# Mutating a minibinder against the ribonuclease P protein component

Target sequence: MSQDFSREKRLLTPRHFKAVFDSPTGKVPGKNLLILARENGLDHPRLGLVIGKKSVKLAVQRNRLKRLMRDSFRLNQQLLAGLDIVIVARKGLGEIENPELHQHFGKLWKRLARSRPTPAVTANSAGVDSQDA

Starting binder sequence: QDEEEERLVRRVRRAMRRFRRRIRARGGGGYSPDELVEDFFDSEESDPFIELLFVNPKAAGRLFEAFMRALRQ

In silico complex, binder last:
Amino acid sequence: MSQDFSREKRLLTPRHFKAVFDSPTGKVPGKNLLILARENGLDHPRLGLVIGKKSVKLAVQRNRLKRLMRDSFRLNQQLLAGLDIVIVARKGLGEIENPELHQHFGKLWKRLARSRPTPAVTANSAGVDSQDA
Amino acid sequence: QDEEEERLVRRVRRAMRRFRRRIRARGGGGYSPDELVEDFFDSEESDPFIELLFVNPKAAGRLFEAFMRALRQ
């Protein structure tokens, strides 16, 4: 039913959320957020957002953050390829203005990509699954 | 052995059941898994889960998997 852009599909499934929570292969703690990540064996990244009301009370700010996080993720998806990523908001994140948040996420994405255990292998792994068909 | 963690797990389960009842009352089955996840984390029912995530991420992950499976039923 849902019309989607099959390329750039970046939504975590419930099973993959569990895997990221249970056994992350990368963590980037921050002042107002935490990023958890896990290798997914695909040629693209996926994103999950955890923005609770205790962390960001106003719905307008939670919606703003979701949009900004998705945009930043999309702009950096080549860097993040092969990762399932969950962003967990902490108190104070909703008070940060958009330009600062974009800059902050840019740095966090680079730190996350550097924490990967095997950056040289990803493209072949994704291609193998596709080529076997 | 952590009494606070055990109490938190109970709060998580109770909140998850409350969310599930609300989704079912709304007519369930019309949501994609992505929409359910976002609605959960946008609700007050996710607050204990988020707290657990910082305390014991493995336990949080197990509870989340069971929860999302139950929502699809």

The target was the protein component of ribonuclease P, the enzyme that trims the 5′ leader from precursor tRNA. The site combined a hydrophobic surface, formed by helical P14, F17 and F21 and strand residues L34, V50 and V88, with basic residues including K18, K53, K54, K66 and R90. The 73-residue binder met it mainly through helices 2, 3 and 4. All structures and binding outcomes here were computed, and none was measured.

## 1. D34S and S46V

Predicted affinity after D34S and S46V stood far above that of the starting design. In helix 2, D34 had rested against target L11, whereas serine lay against L12. In helix 3, S46 had lacked a steady partner, while valine grazed target V50 and G52, and binder I50 also reached target V88. Better hydrophobic coverage may have helped, though neither mutation was tested alone. Both were carried forward.

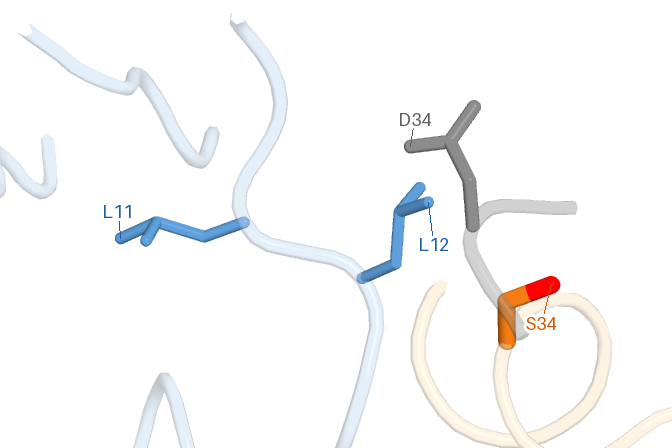
D34S beside target L11 and L12, with the old side chain gray, the new one orange and target residues blue. Dashes in these pictures mark polar contacts in a single prediction; only those that persist from model to model count as bonds in the text.

## 2. E44I and F64Y

As a result of E44I and F64Y, modelled affinity fell far below that of the best design so far. E44 in helix 3 had lain along target K53 and K54, which isoleucine only brushed. In helix 4, tyrosine kept the contacts of F64 with target P14, F17 and F21 and added K18. Either removing an acid beside two lysines or bringing a hydroxyl into a nonpolar patch could have been costly.

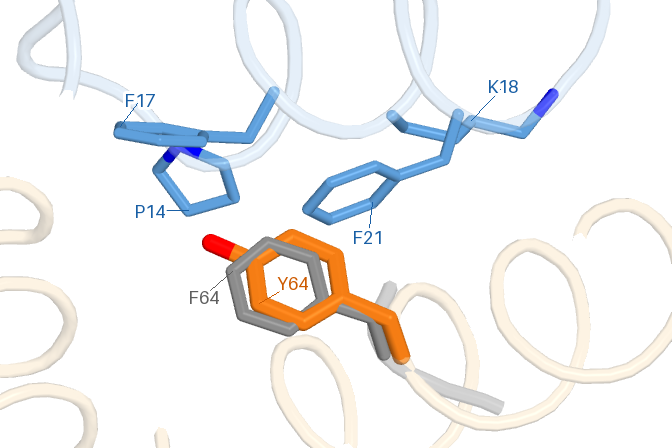
F64Y with target P14, F17, K18 and F21.

## 3. V37W and D42L

Against the target, the V37W and D42L form was predicted to perform far worse than the best design so far. In helix 2, V37 had fitted against target P14 and F17, and D42 had formed a salt bridge with target K66. The variant could not be placed reliably, so crowding by tryptophan and loss of the charge pair remained only plausible explanations.

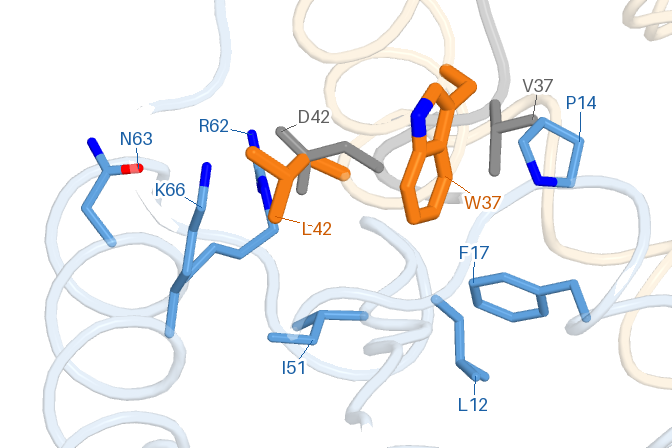
V37W and D42L with nearby target residues, including P14, F17 and K66.

## 4. F54W and F64L

For the F54W and F64L variant, computed affinity declined. F54 in helix 3 had contacted target L34 and R90; tryptophan kept L34 but exchanged R90 for P29. Leucine at 64 only skimmed target P14, F17 and F21, suggesting that it was too small to replace the ring. Binder P57 and the backbone of K58 gained contacts with target F21, apparently without making up the loss.

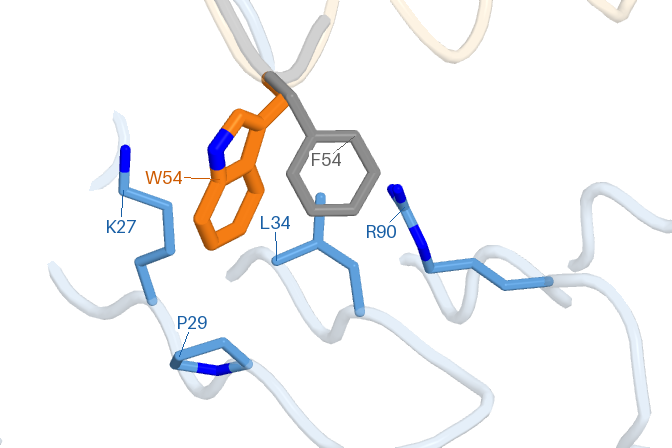
F54W among target K27, P29, L34 and R90.

## 5. S43T

Relative to the best design so far, S43T weakened the predicted association. This serine, in the loop between helices 2 and 3, had made no lasting contact, and threonine touched target K53 only lightly. The contacts did not explain the loss, although a β-branched residue may have suited the turn less well.

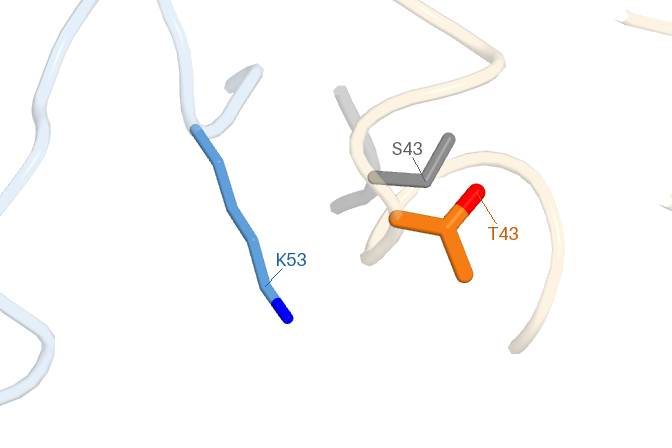
S43T next to target K53.

## 6. D42E

Expected affinity after D42E stood about level with that of the best design so far. Glutamate preserved the salt bridge to target K66 and added a backbone hydrogen bond with target K53. The lysine seemed to accept either length of acid, and D42 stayed in place.

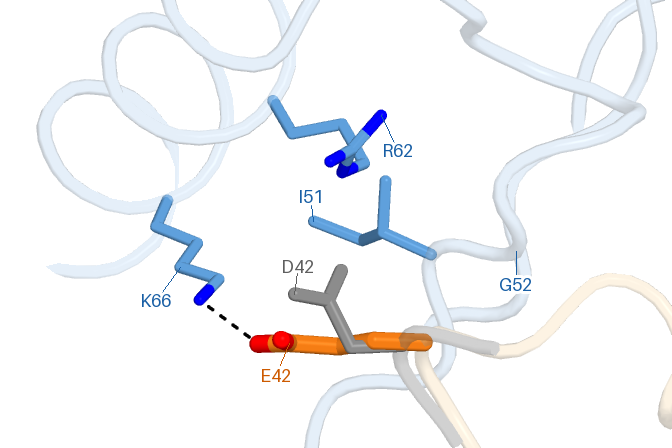
D42E with target I51, G52, R62 and K66.

## 7. F54D and F64H

With F54D and F64H, predicted affinity decreased. Aspartate at 54 lost target L34 and scarcely reached R90, while histidine at 64 held target P14 but lost F17 and F21. Binder E65 also lost its salt bridge to target K18, although E38 and E65 picked up target L12 and P14, respectively. The polar replacements probably covered the hydrophobic surface less well, and the acid formed no compensating salt bridge with R90.

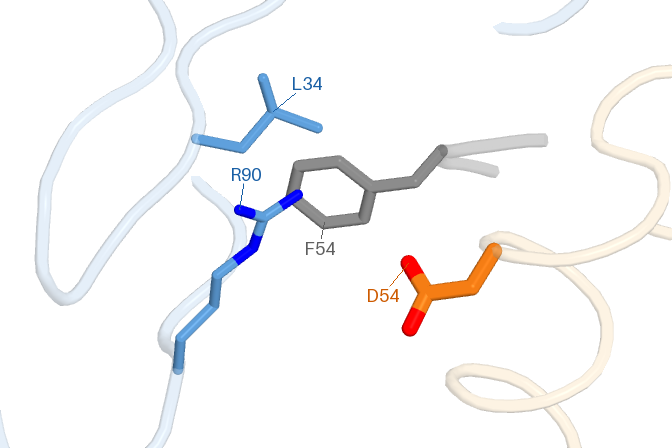
F54D beside target L34 and R90.

## 8. I50D and L53R

The I50D and L53R form was expected to bind far worse than the best design so far. In helix 3, I50 had covered target V50 and V88, and L53 had covered target F21 and V88. No dependable binding mode emerged for the variant. Burying charged groups against this nonpolar surface would carry a large desolvation cost, which was the likeliest reason.

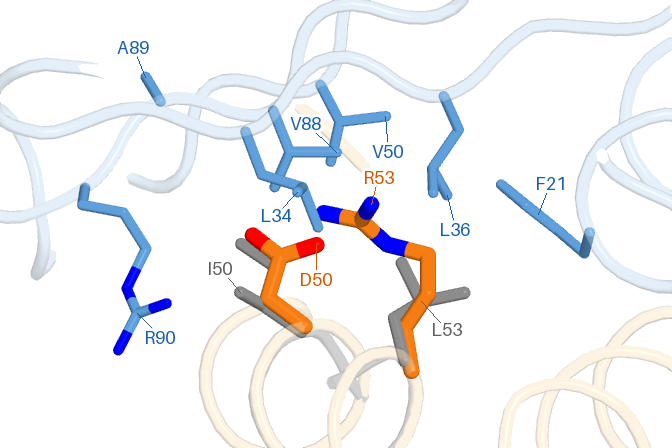
I50D and L53R laid onto the earlier design's pose, near target F21, V50 and V88.

## 9. M68Y

For the M68Y variant, modelled affinity dropped. Both side chains at this helix 4 position leaned on target P14, so the contacts offered no clear cause. Flexible methionine may simply have moulded to the proline better than a rigid phenol ring.

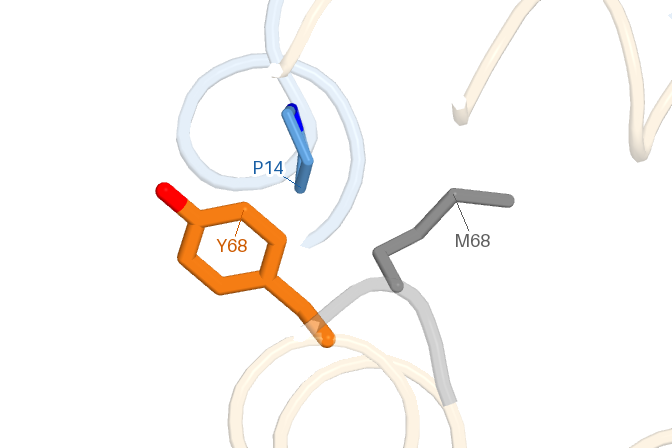
M68Y against target P14.

## 10. I50T

Compared with the best design so far, I50T strengthened the predicted association. Threonine kept the contact with target V88 and gave up the one with target V50, which hardly accounted for a gain. Perhaps a smaller, still β-branched side chain let helix 3 settle better, without the charge that aspartate had brought in variant 8. I50T was carried forward.

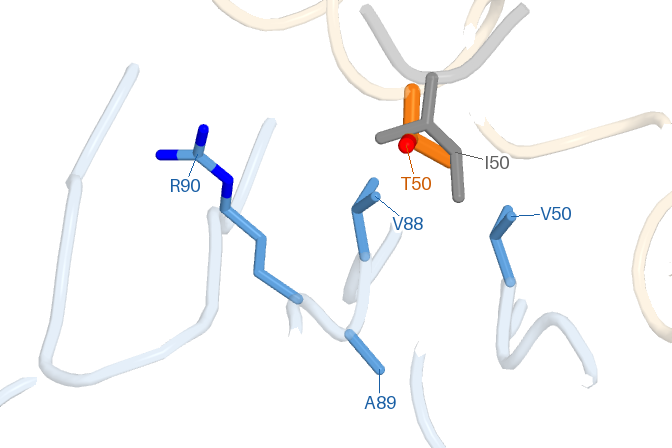
I50T with target V50, V88, A89 and R90.

## 11. P33E and F41T

Computed affinity after P33E and F41T stood far below that of the best design so far. In helix 2, glutamate at 33 still met target P14. F41 had spanned target F17, F21 and V50, whereas threonine retained only V50 and the backbone hydrogen bond to target I51. Binder S34 lost its hydrogen bond to the target L12 backbone, while D47 gained one to that of S55. Losing the aromatic cluster was a likely cause, though removing the proline may also have mattered.

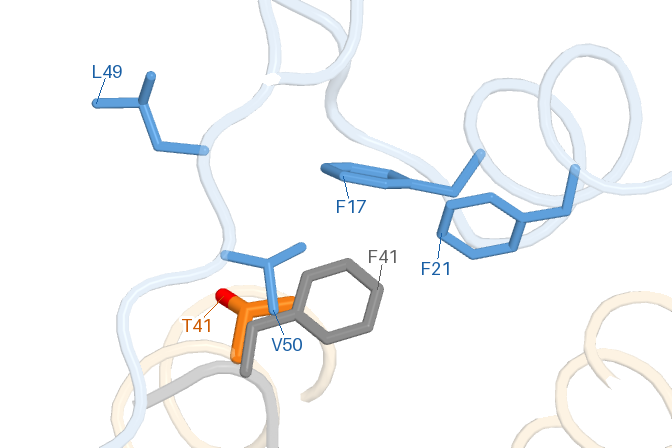
F41T facing target F17, F21, L49 and V50.

## 12. D47P

As a result of D47P, predicted affinity decreased sharply. Proline lay against target K54 as aspartate had, and binder D42 gained a backbone hydrogen bond with target K53, so the contacts alone did not explain it. Proline did remove both a negative charge near the lysine and a backbone NH, and it may have distorted helix 3.

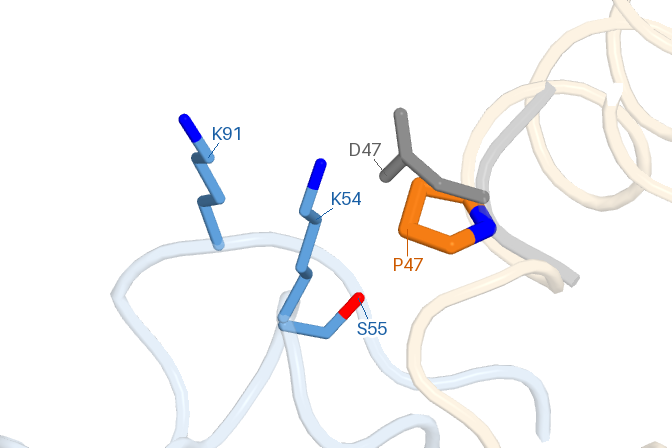
D47P near target K54, S55 and K91.

## 13. S34E and S43Y

Against the target, the S34E and S43Y form performed far worse in the predictions than the best design so far. Glutamate formed a salt bridge with target R7 and touched L12 and T13, but lost the serine's hydrogen bond to the L12 backbone. S43 by now shared a backbone hydrogen bond with target K53, whereas tyrosine found no stable partner. Binder D42 and F54 also lost target K66 and R90, respectively, while K58 gained target D22. The new contacts apparently could not offset these scattered losses.

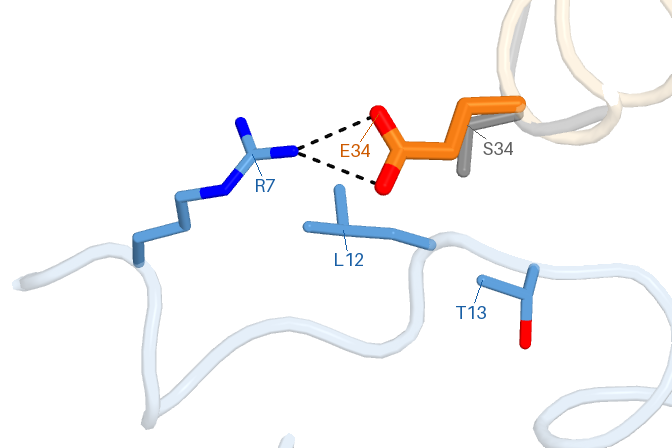
S34E with target R7, L12 and T13.

## 14. D2T and D42E

For the D2T and D42E variant, predicted affinity improved. Position 2 in helix 1 made no steady target contact in either form, and E42 kept the salt bridge to target K66. D42E alone had been neutral before I50T, so the gain could have come from D2T, from glutamate in the new background, or from both. The contacts did not settle this, and both mutations were carried forward.

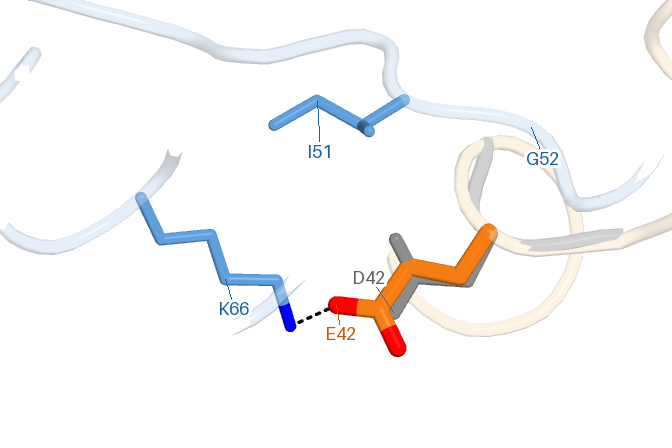
D42E alongside target I51, G52 and K66.

## 15. V12A

Relative to the best design so far, V12A left the modelled association essentially unaltered. Neither residue at this helix 1 position engaged the target, and a new hydrogen bond from binder D47 to target S55 brought no evident benefit. V12 was retained.

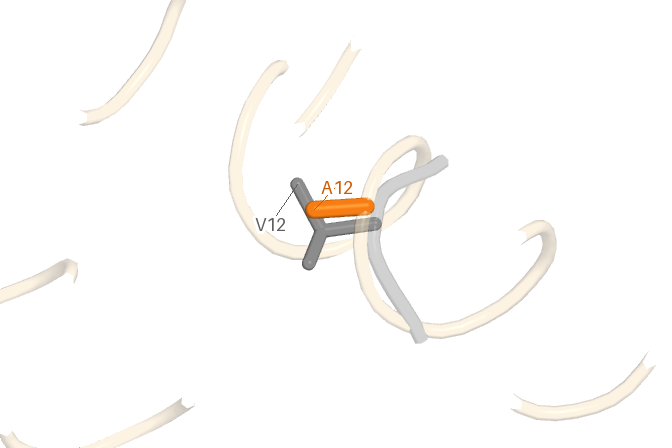
V12A, with no target residue close enough to be drawn.

## 16. M16Q and E44A

Expected affinity after M16Q and E44A stood roughly level with that of the best design so far. Position 16 in helix 1 stayed out of the interface, while alanine at 44 kept target K54 and lost K53. The acid at 44 thus looked dispensable, suggesting that variant 2 had suffered from isoleucine's shape or from F64Y more than from lost charge. Neither mutation was kept.

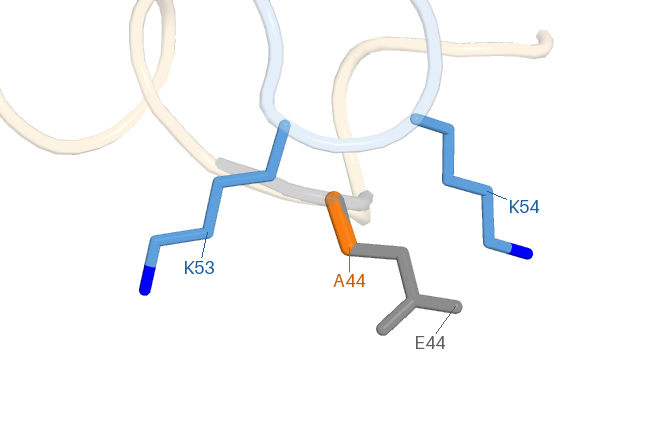
E44A beside target K53 and K54.

## 17. P48D and G61A

Following P48D and G61A, computed affinity decreased. Position 48 in helix 3 had no regular partner before or after. In helix 4, G61 had grazed target K18, F21 and D22, and alanine pressed more firmly on the last two. Binder D47 gained contact with target G52 and hydrogen bonds to the K54 and S55 backbone, but binder F54 lost target L34 and its backbone hydrogen bond to K27. Either the added methyl or the loss of proline may have shifted helix 3.

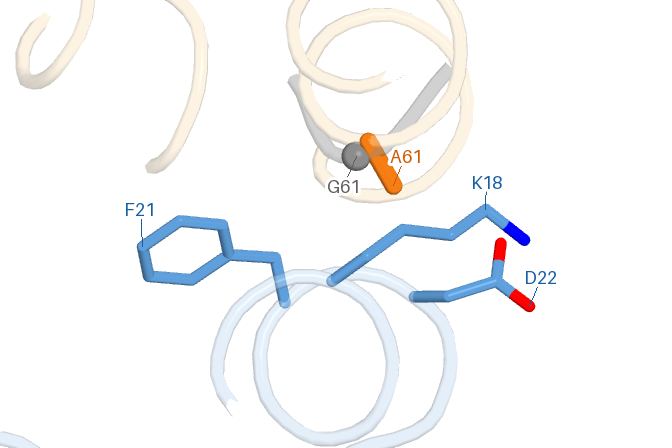
G61A opposite target K18, F21 and D22.

## 18. R18A and D47E

The R18A and D47E form was predicted to perform on a par with the best design so far. Binder position 18 in helix 1 had no persistent target contact either way. Glutamate at 47 stayed against target K54 and hydrogen-bonded to S55, while binder P57 reached target L36. Position 47 therefore seemed to tolerate a longer acid much better than proline. Neither mutation was adopted.

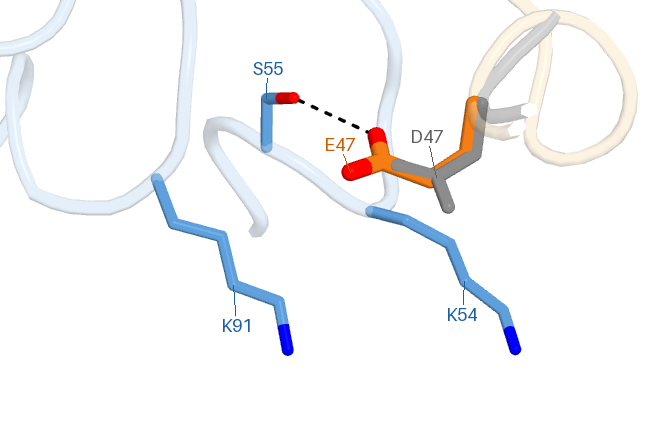
D47E with target K54, S55 and K91.

## The final design and what the target wants

The best design overall was variant 14, which carried D2T, D34S, D42E, S46V and I50T. Its interface was confidently modelled, and its predicted binding was far better than at the start.

Final sequence: QTEEEERLVRRVRRAMRRFRRRIRARGGGGYSPSELVEDFFESEEVDPFTELLFVNPKAAGRLFEAFMRALRQ

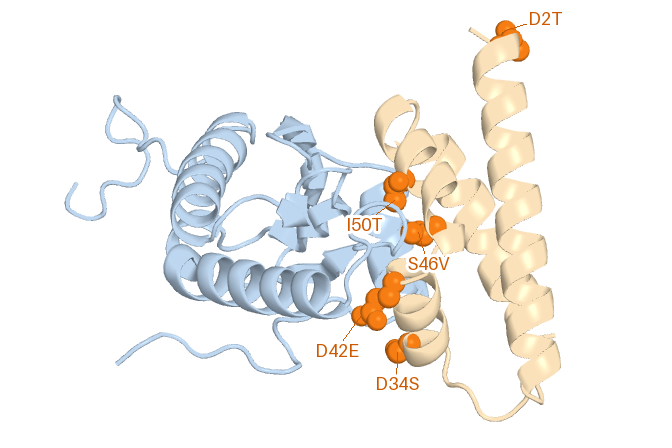
The whole final complex, with the target pale blue, the binder pale orange and side chains that differ from the start as orange spheres.

The predictions favored a hydrophobic centre, with binder F41 and F64 against target F17 and F21, supported by V37, F49 and L53. Binder F54 covered target L34 and R90, while P33 and M68 met target P14. Over the target's strands, compact uncharged side chains were preferred, with V46 on target V50 and T50 on target V88.

Around that centre, the predictions favored serines at binder positions 34 and 43, hydrogen-bonded to the target backbone at L12 and K53, the latter through its own backbone. They also favored acids at 42, 47 and 65 near target K66, K54 and K18, respectively. The tested positions in helix 1 appeared permissive.

The changes to avoid, with the caution that many were tested only in pairs, were charges at 50 and 53, replacement of the phenylalanines at 41, 54 and 64, added bulk at 34, 37, 43, 61 or 68, and proline at 47. Several variants gained contacts yet lost predicted affinity, so preserving the fit on the hydrophobic surface appeared to matter more than adding interactions at its edge.